Reading the interface of a minibinder against a Rhizobium holin

Target: MPQGGRMNSTKITNYIFYGLAILSSLVGGLQLFDWSAFLTKDQTIAVMSGINAFGAIIKGWIATAEVMAKQIAAAQVAQ

Starting binder: SPVDDIEDASEDLVDFAKDVAENADGEEAVAILEIAISALDALLDIADGAAEAGSSDEIERIVRIFTKARSSYEDIIEKIRSR

Folding the sequences together gives this model.
Amino acid sequence: MPQGGRMNSTKITNYIFYGLAILSSLVGGLQLFDWSAFLTKDQTIAVMSGINAFGAIIKGWIATAEVMAKQIAAAQVAQ
Amino acid sequence: SPVDDIEDASEDLVDFAKDVAENADGEEAVAILEIAISALDALLDIADGAAEAGSSDEIERIVRIFTKARSSYEDIIEKIRSR
């Protein structure tokens, strides 16, 4: 079935969300790490701000992936 | 520990790259992996900055984890392009 060179929308959706879940886990680990044990308060804030900005990019990718999944499903219905 | 969790997730990200390499055509696979490398480069920028500011064995381990994942991505991309 999948080896016929065609992917269904369920596989595409799972694939996209699997990658995003892994990136979310990386962000989670970085957020749990105690940067303040090794850095000043200002440096810790800068590092955490970078981590949170990266997390916001992941959330944007999730929203984009959801739009794309809906567009693929709509196109399949139209065909 | 958080560093162990980061390492596990980083290994999962490399496994994801292998799965993409098997399930997408070469051009699509490379495009996806180049985006993931951009994500790793952003994380490396954060970790390298932290290591420069206040070097510790723990922060340096995080840098090594991301560097290894990036190197694995480069190896997988090279294999795709050589097929």

The target is a Rhizobium holin, possibly just one domain of it, and the binder has 83 residues in three helices. The site is largely hydrophobic. Binder helix 1 runs along the target from Tyr15 to Phe33, helix 2 meets target Ile51, Phe54 and Trp61, and helix 3 lies against target Phe33, Trp35 and Phe38. All structures and binding outcomes here come from computational prediction, not measurement. Every replacement is in the binder, and each mutant is built on and compared with the incumbent, the best design so far.

The first mutant, V20I, I35L and E58W, is predicted to bind far worse. Originally, binder Val20 touches target Tyr15, Ile35 touches target Trp61, and Glu58 lies against target Phe33 and Phe38. Tryptophan may be too bulky beside those rings, but the mutant has no reliable modelled pose to check.

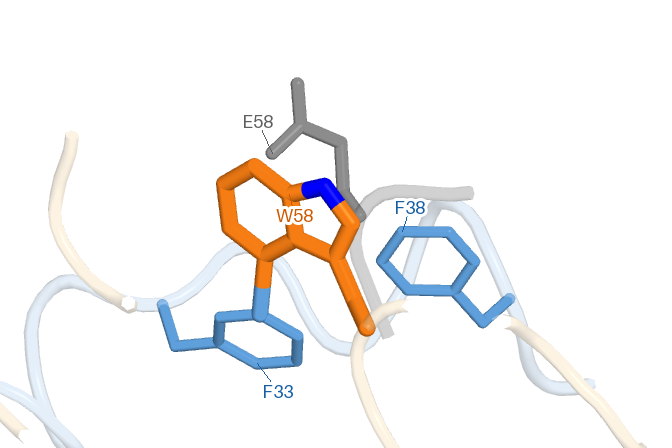
E58W beside target Phe33 and Phe38, with the old side chain gray, the new one orange and target residues blue. Dashes in these pictures mark polar contacts in a single prediction; only those that persist from model to model count as bonds in the text.

With I6S, A9E and L13M, predicted binding is much worse, and the binder cannot be placed with confidence. These positions cover the target's Gly29 and Leu30, Ser25 and Leu26, and Ile22 and Leu23, respectively. A hydroxyl and a charge would plausibly be costly to bury along such a greasy strip.

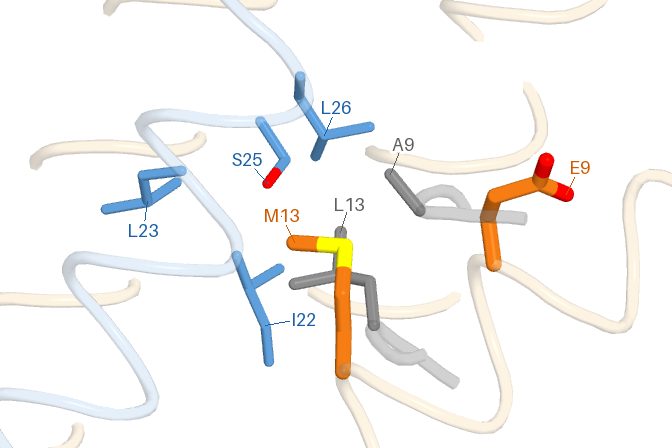
L13M and A9E with target Ile22, Leu23, Ser25 and Leu26.

P2L, F16S and E78K together are also predicted to bind far worse, leaving the pose uncertain. Binder Pro2 touches target Leu32 and Phe33, while Glu78 has no steady partner. The likeliest loss is the binder's Phe16 ring, which lies over target Gly19 amid Tyr15, Tyr18 and Ile22, a space serine cannot fill.

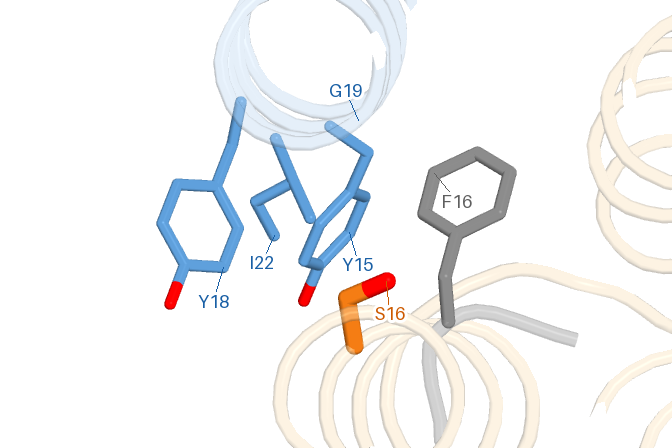
F16S with target Tyr15, Tyr18, Gly19 and Ile22.

The mutant carrying I6V, A53G and I59S is expected to bind much worse. No dependable complex emerges, but all three replacements remove carbon from the interface. Binder Ile6 covers target Gly29 and Leu30, Ala53 meets target Gln43, and Ile59 nestles among target Phe33, Trp35, Phe38 and Leu39, where serine seems a poor substitute.

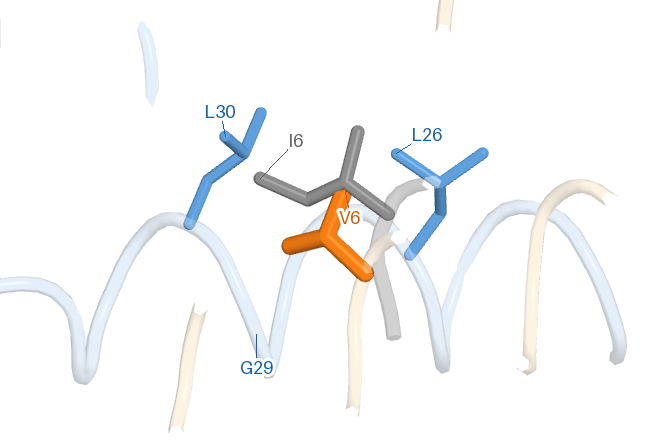
I6V with target Leu26, Gly29 and Leu30.

Next, A9T, A36M and I62L give a mutant predicted to bind far better. Binder Thr9 keeps alanine's contacts with target Ser25 and Leu26 and adds Ile22. Ala36 had no steady partner, whereas the long, flexible Met36 reaches target Gly19 and Leu23. Leu62 retains target Phe33 and Trp35. Elsewhere, binder Ala24 and Glu28 pick up target Met7, and Glu28 also reaches Ile72, while binder Asp19 stops packing against target Tyr15. Fuller hydrophobic coverage probably helps, though no single replacement can claim the credit. All three carry forward in the new incumbent.

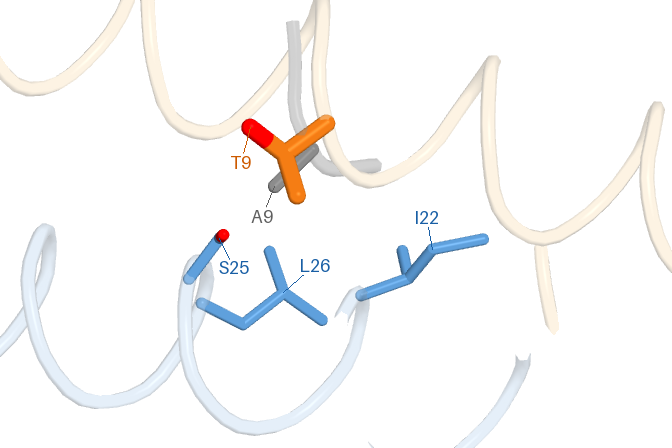
A9T with target Ile22, Ser25 and Leu26.

Adding V20N, I32V and A53V makes predicted binding far worse, with no trustworthy pose. Asparagine puts a polar amide where binder Val20 meets target Tyr15, valine shortens binder Ile32 against target Ile12, and Val53 adds branching beside target Gln43. Any of these could disturb the fit.

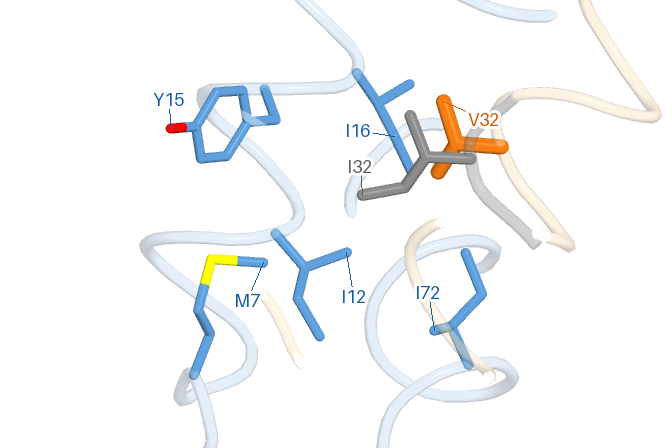
I32V laid onto the incumbent's pose, with target Met7, Ile12, Tyr15, Ile16 and Ile72.

The combination T9V, N23D and E28D is predicted to bind about the same. Binder Val9 keeps threonine's partners, suggesting the hydroxyl is dispensable. Asn23 only grazes the target, but Asp23 forms a salt bridge with target Lys11 and hydrogen bonds to Tyr15, as binder Asp19 loses its own bond to that tyrosine. Asp28 keeps glutamate's hydrogen bond to the target's Met7 backbone and pairs with Arg6, but gives up Ile12, Ile72 and Gln76. Gains and losses may cancel, and the incumbent stays.

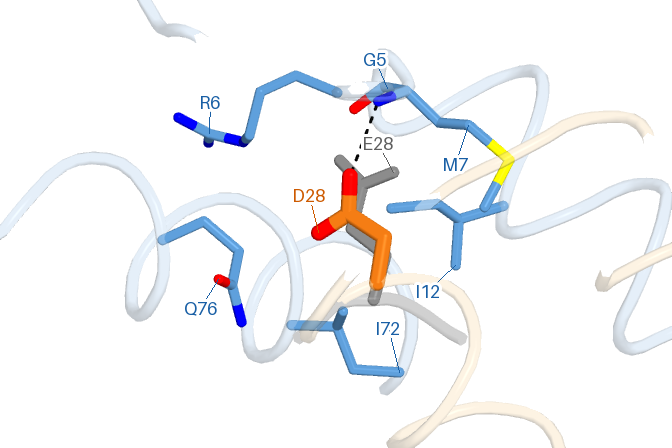
E28D with target Arg6, Met7, Ile12, Ile72 and Gln76.

For I6V, E28L and A53D, the prediction is much worse binding, without a settled pose. Leucine cannot make the side-chain hydrogen bond that binder Glu28 could offer the target's Met7 backbone. The mutant also trims the cover over target Leu30 and puts a charge against target Gln43, so the cause is ambiguous.

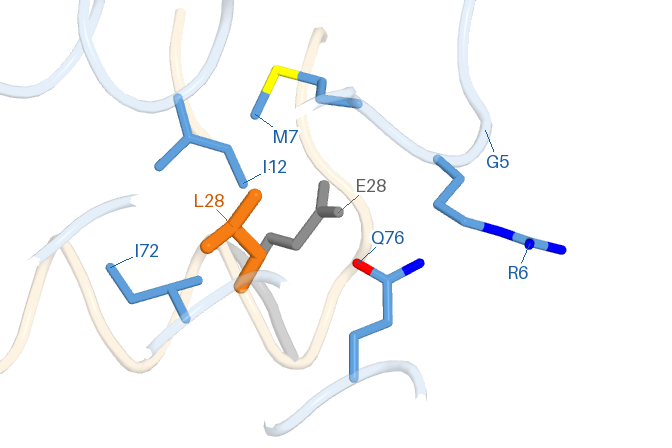
E28L laid onto the incumbent's pose, with target Arg6, Met7, Ile12, Ile72 and Gln76.

F16R, E28Q and F66S are likewise predicted to bind far worse, and the placement is unreliable. The binder gives up both the Phe16 ring over target Gly19 and the Phe66 ring against target Leu26 and Leu30. Charged or polar groups at these oily spots seem a larger disruption than neutralizing Glu28 near target Met7.

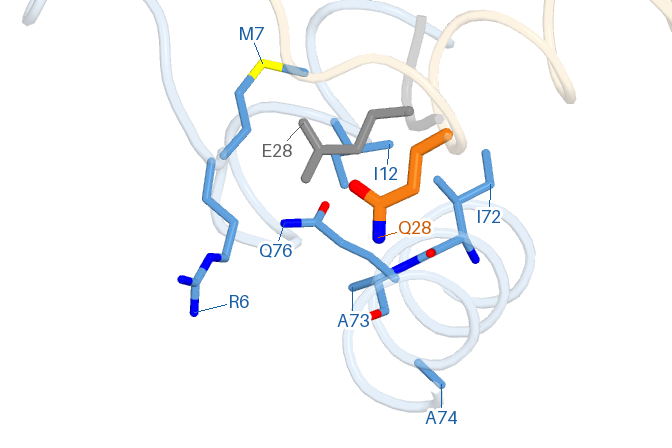
E28Q laid onto the incumbent's pose, with target Arg6, Met7, Ile12, Ile72 and Gln76.

A mutant with D12K, N23D and A39G is predicted to bind better. Binder Asp23 again pairs with target Lys11 and takes over the hydrogen bond to Tyr15 from binder Asp19. Lys12, like the aspartate before it, only brushes target Ile22, and Gly39 loosens alanine's contact with target Leu23, Phe54 and Trp61. Meanwhile binder Ile32, Ile35 and Leu62 gain target Tyr15, Ile16 and Leu30, respectively, while Thr9 loses target Ile22 and Glu28 loses target Ile12. The salt bridge is an attractive explanation, but it also appears in the mutant with unchanged predicted binding, so the accompanying replacements probably matter. This becomes the incumbent, with all three retained.

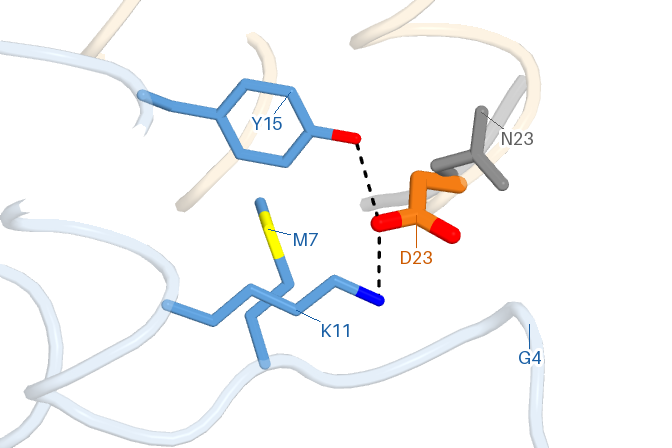
N23D with target Gly4, Met7, Lys11 and Tyr15.

L13V, F16Y and A42F make predicted binding much worse. Binder Tyr16 keeps the old ring contacts and adds a hydrogen bond to the target's Tyr15 backbone, and Phe42 adds target Gly50 to Phe54. However, the shorter Val13 loses target Leu23, and binder Glu28, Ala31 and Ile32 lose target Gln76, Ile72 and Ile12. The larger rings may shift the binder, gaining local contacts at the expense of distant ones.

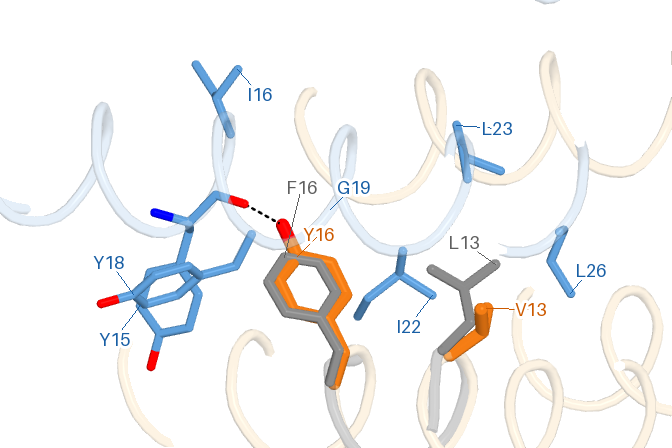
F16Y and L13V with target Tyr15, Tyr18, Gly19, Ile22 and Leu23.

With L13N, A53D and L62V, the binder is expected to bind far worse and finds no convincing pose. Asparagine resembles leucine in size but brings an amide against target Ile22 and Leu23. Valine offers less reach toward target Leu30, Phe33 and Trp35, and aspartate again crowds a charge beside target Gln43.

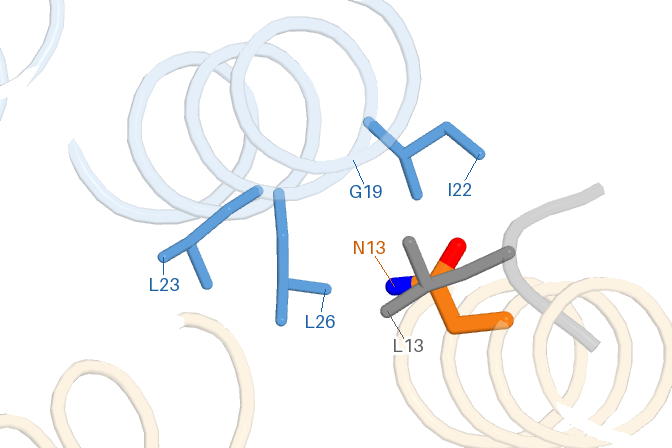
L13N with target Gly19, Ile22, Leu23 and Leu26.

D25M, E27K and E28K also yield far worse predicted binding and an uncertain complex. Binder Asp25 and Glu27 only skim the target, but Glu28 lies against target Arg6 and hydrogen bonds to the Met7 backbone. Making this acidic corner positive could repel that arginine.

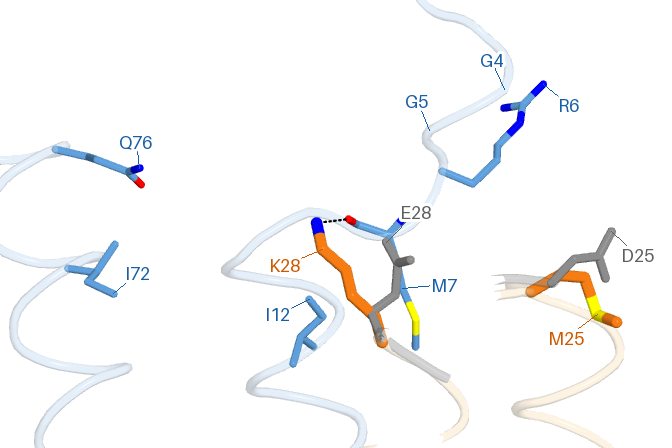
E28K and D25M with target Gly4, Gly5, Arg6, Met7 and Gln76.

The mutant P2D, L13F and F16W is predicted to bind worse. Binder position 2 stays marginal, Phe13 adds target Gly19 and Leu26 to leucine's partners, and Trp16 keeps those of phenylalanine. Yet binder Glu28 no longer packs against target Met7 or Gln76, and Ala31 loses target Ile72. Extra bulk on helix 1 may again unseat the start of helix 2.

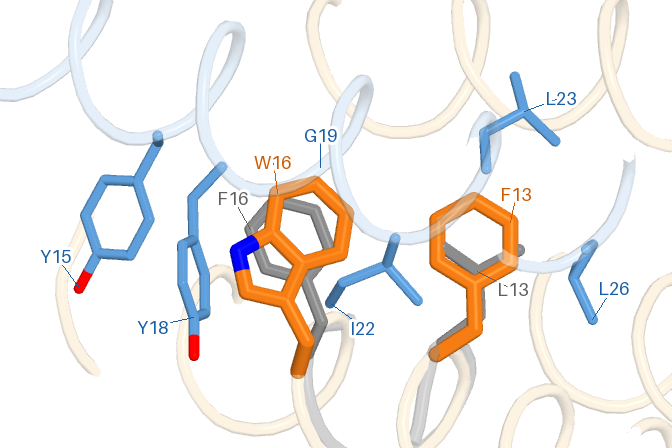
F16W and L13F with target Tyr15, Tyr18, Gly19, Ile22, Leu23 and Leu26.

For V20M, A29E and I59M, predicted binding is far worse. Binder Met20 still touches target Tyr15, while Glu29 loses alanine's faint contact with target Met7. Met59 keeps target Trp35 and Phe38 but drops Phe33 and Leu39, suggesting that branched isoleucine fits better. Binder Glu28 and Ile32 gain target Ile12 and Ile16, but Ala24 loses target Met7, and Glu28 loses both target Arg6 and its backbone hydrogen bond.

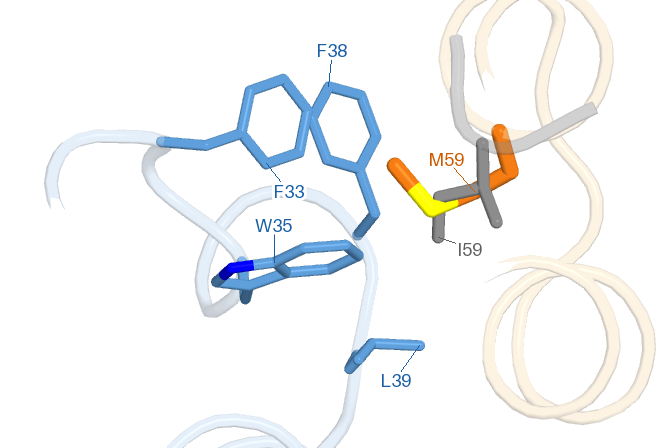
I59M with target Phe33, Trp35, Phe38 and Leu39.

A31L, G54A and E58L are predicted to bind worse. Binder Leu58 keeps glutamate's contacts with target Phe33 and Phe38, and Ala54 firms up against Phe38. Leu31, though larger than alanine, loses target Ile72, perhaps because it cannot fit the same gap. Binder Leu13 loses target Leu23, and Glu28 trades target Arg6 and Gln76 for Ile12.

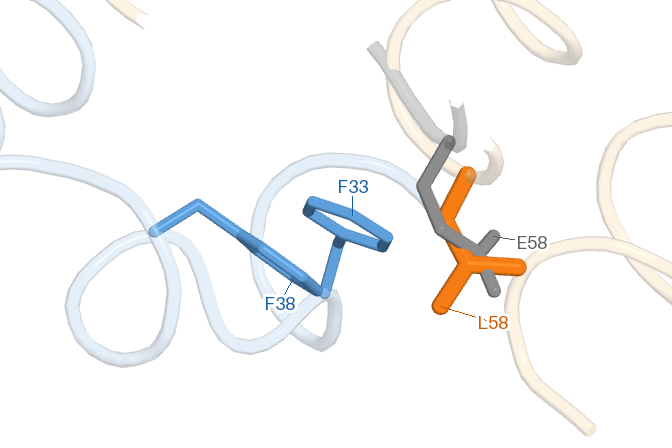
E58L with target Phe33 and Phe38.

The best design overall carries A9T, D12K, N23D, A36M, A39G and I62L. It is predicted to bind far better than the start, with a confidently modelled interface.

Final binder: SPVDDIEDTSEKLVDFAKDVAEDADGEEAVAILEIMISGLDALLDIADGAAEAGSSDEIERLVRIFTKARSSYEDIIEKIRSR

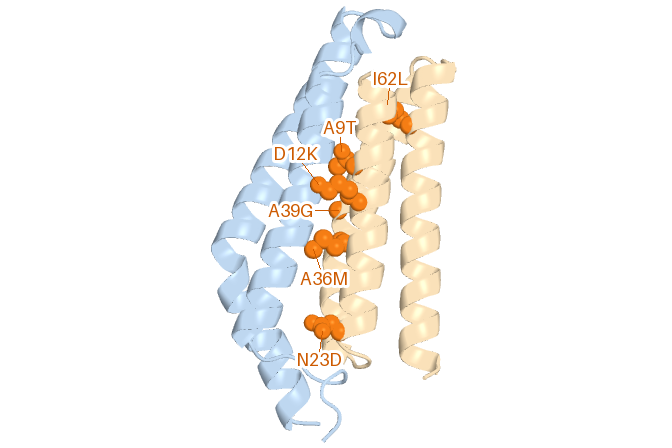
The final complex, with the target pale blue, the binder pale orange and side chains that differ from the start as orange spheres.

Since replacements always come in groups, preferences at single positions remain inferences. The predictions favor a continuous, closely sized hydrophobic face. On binder helix 1, that means Ile6, threonine or valine at 9, Leu13, Phe16 and Val20 along the target from Leu30 back to Tyr15. On helix 2, Met36 reaches target Gly19, Leu20 and Leu23, Ile32 and Ile35 cover target Ile12 and Ile16, and Leu43 and Ile46 meet target Phe54 and Ile51. On helix 3, Ile59 and Leu62 fill the target's aromatic cluster around Phe33 and Trp35, while Phe66 covers target Leu26 and Leu30.

At the rim, the predictions favor acidic binder residues at 23 and 28, facing target Lys11, Tyr15, Arg6 and the Met7 backbone, and alanine at 31, 42 and 53. They disfavor charges or polar amides in the hydrophobic face, shortening its large side chains, and positive charge near target Arg6. Larger rings at binder positions 13 and 16 also look best avoided, since their extra contacts come with losses elsewhere.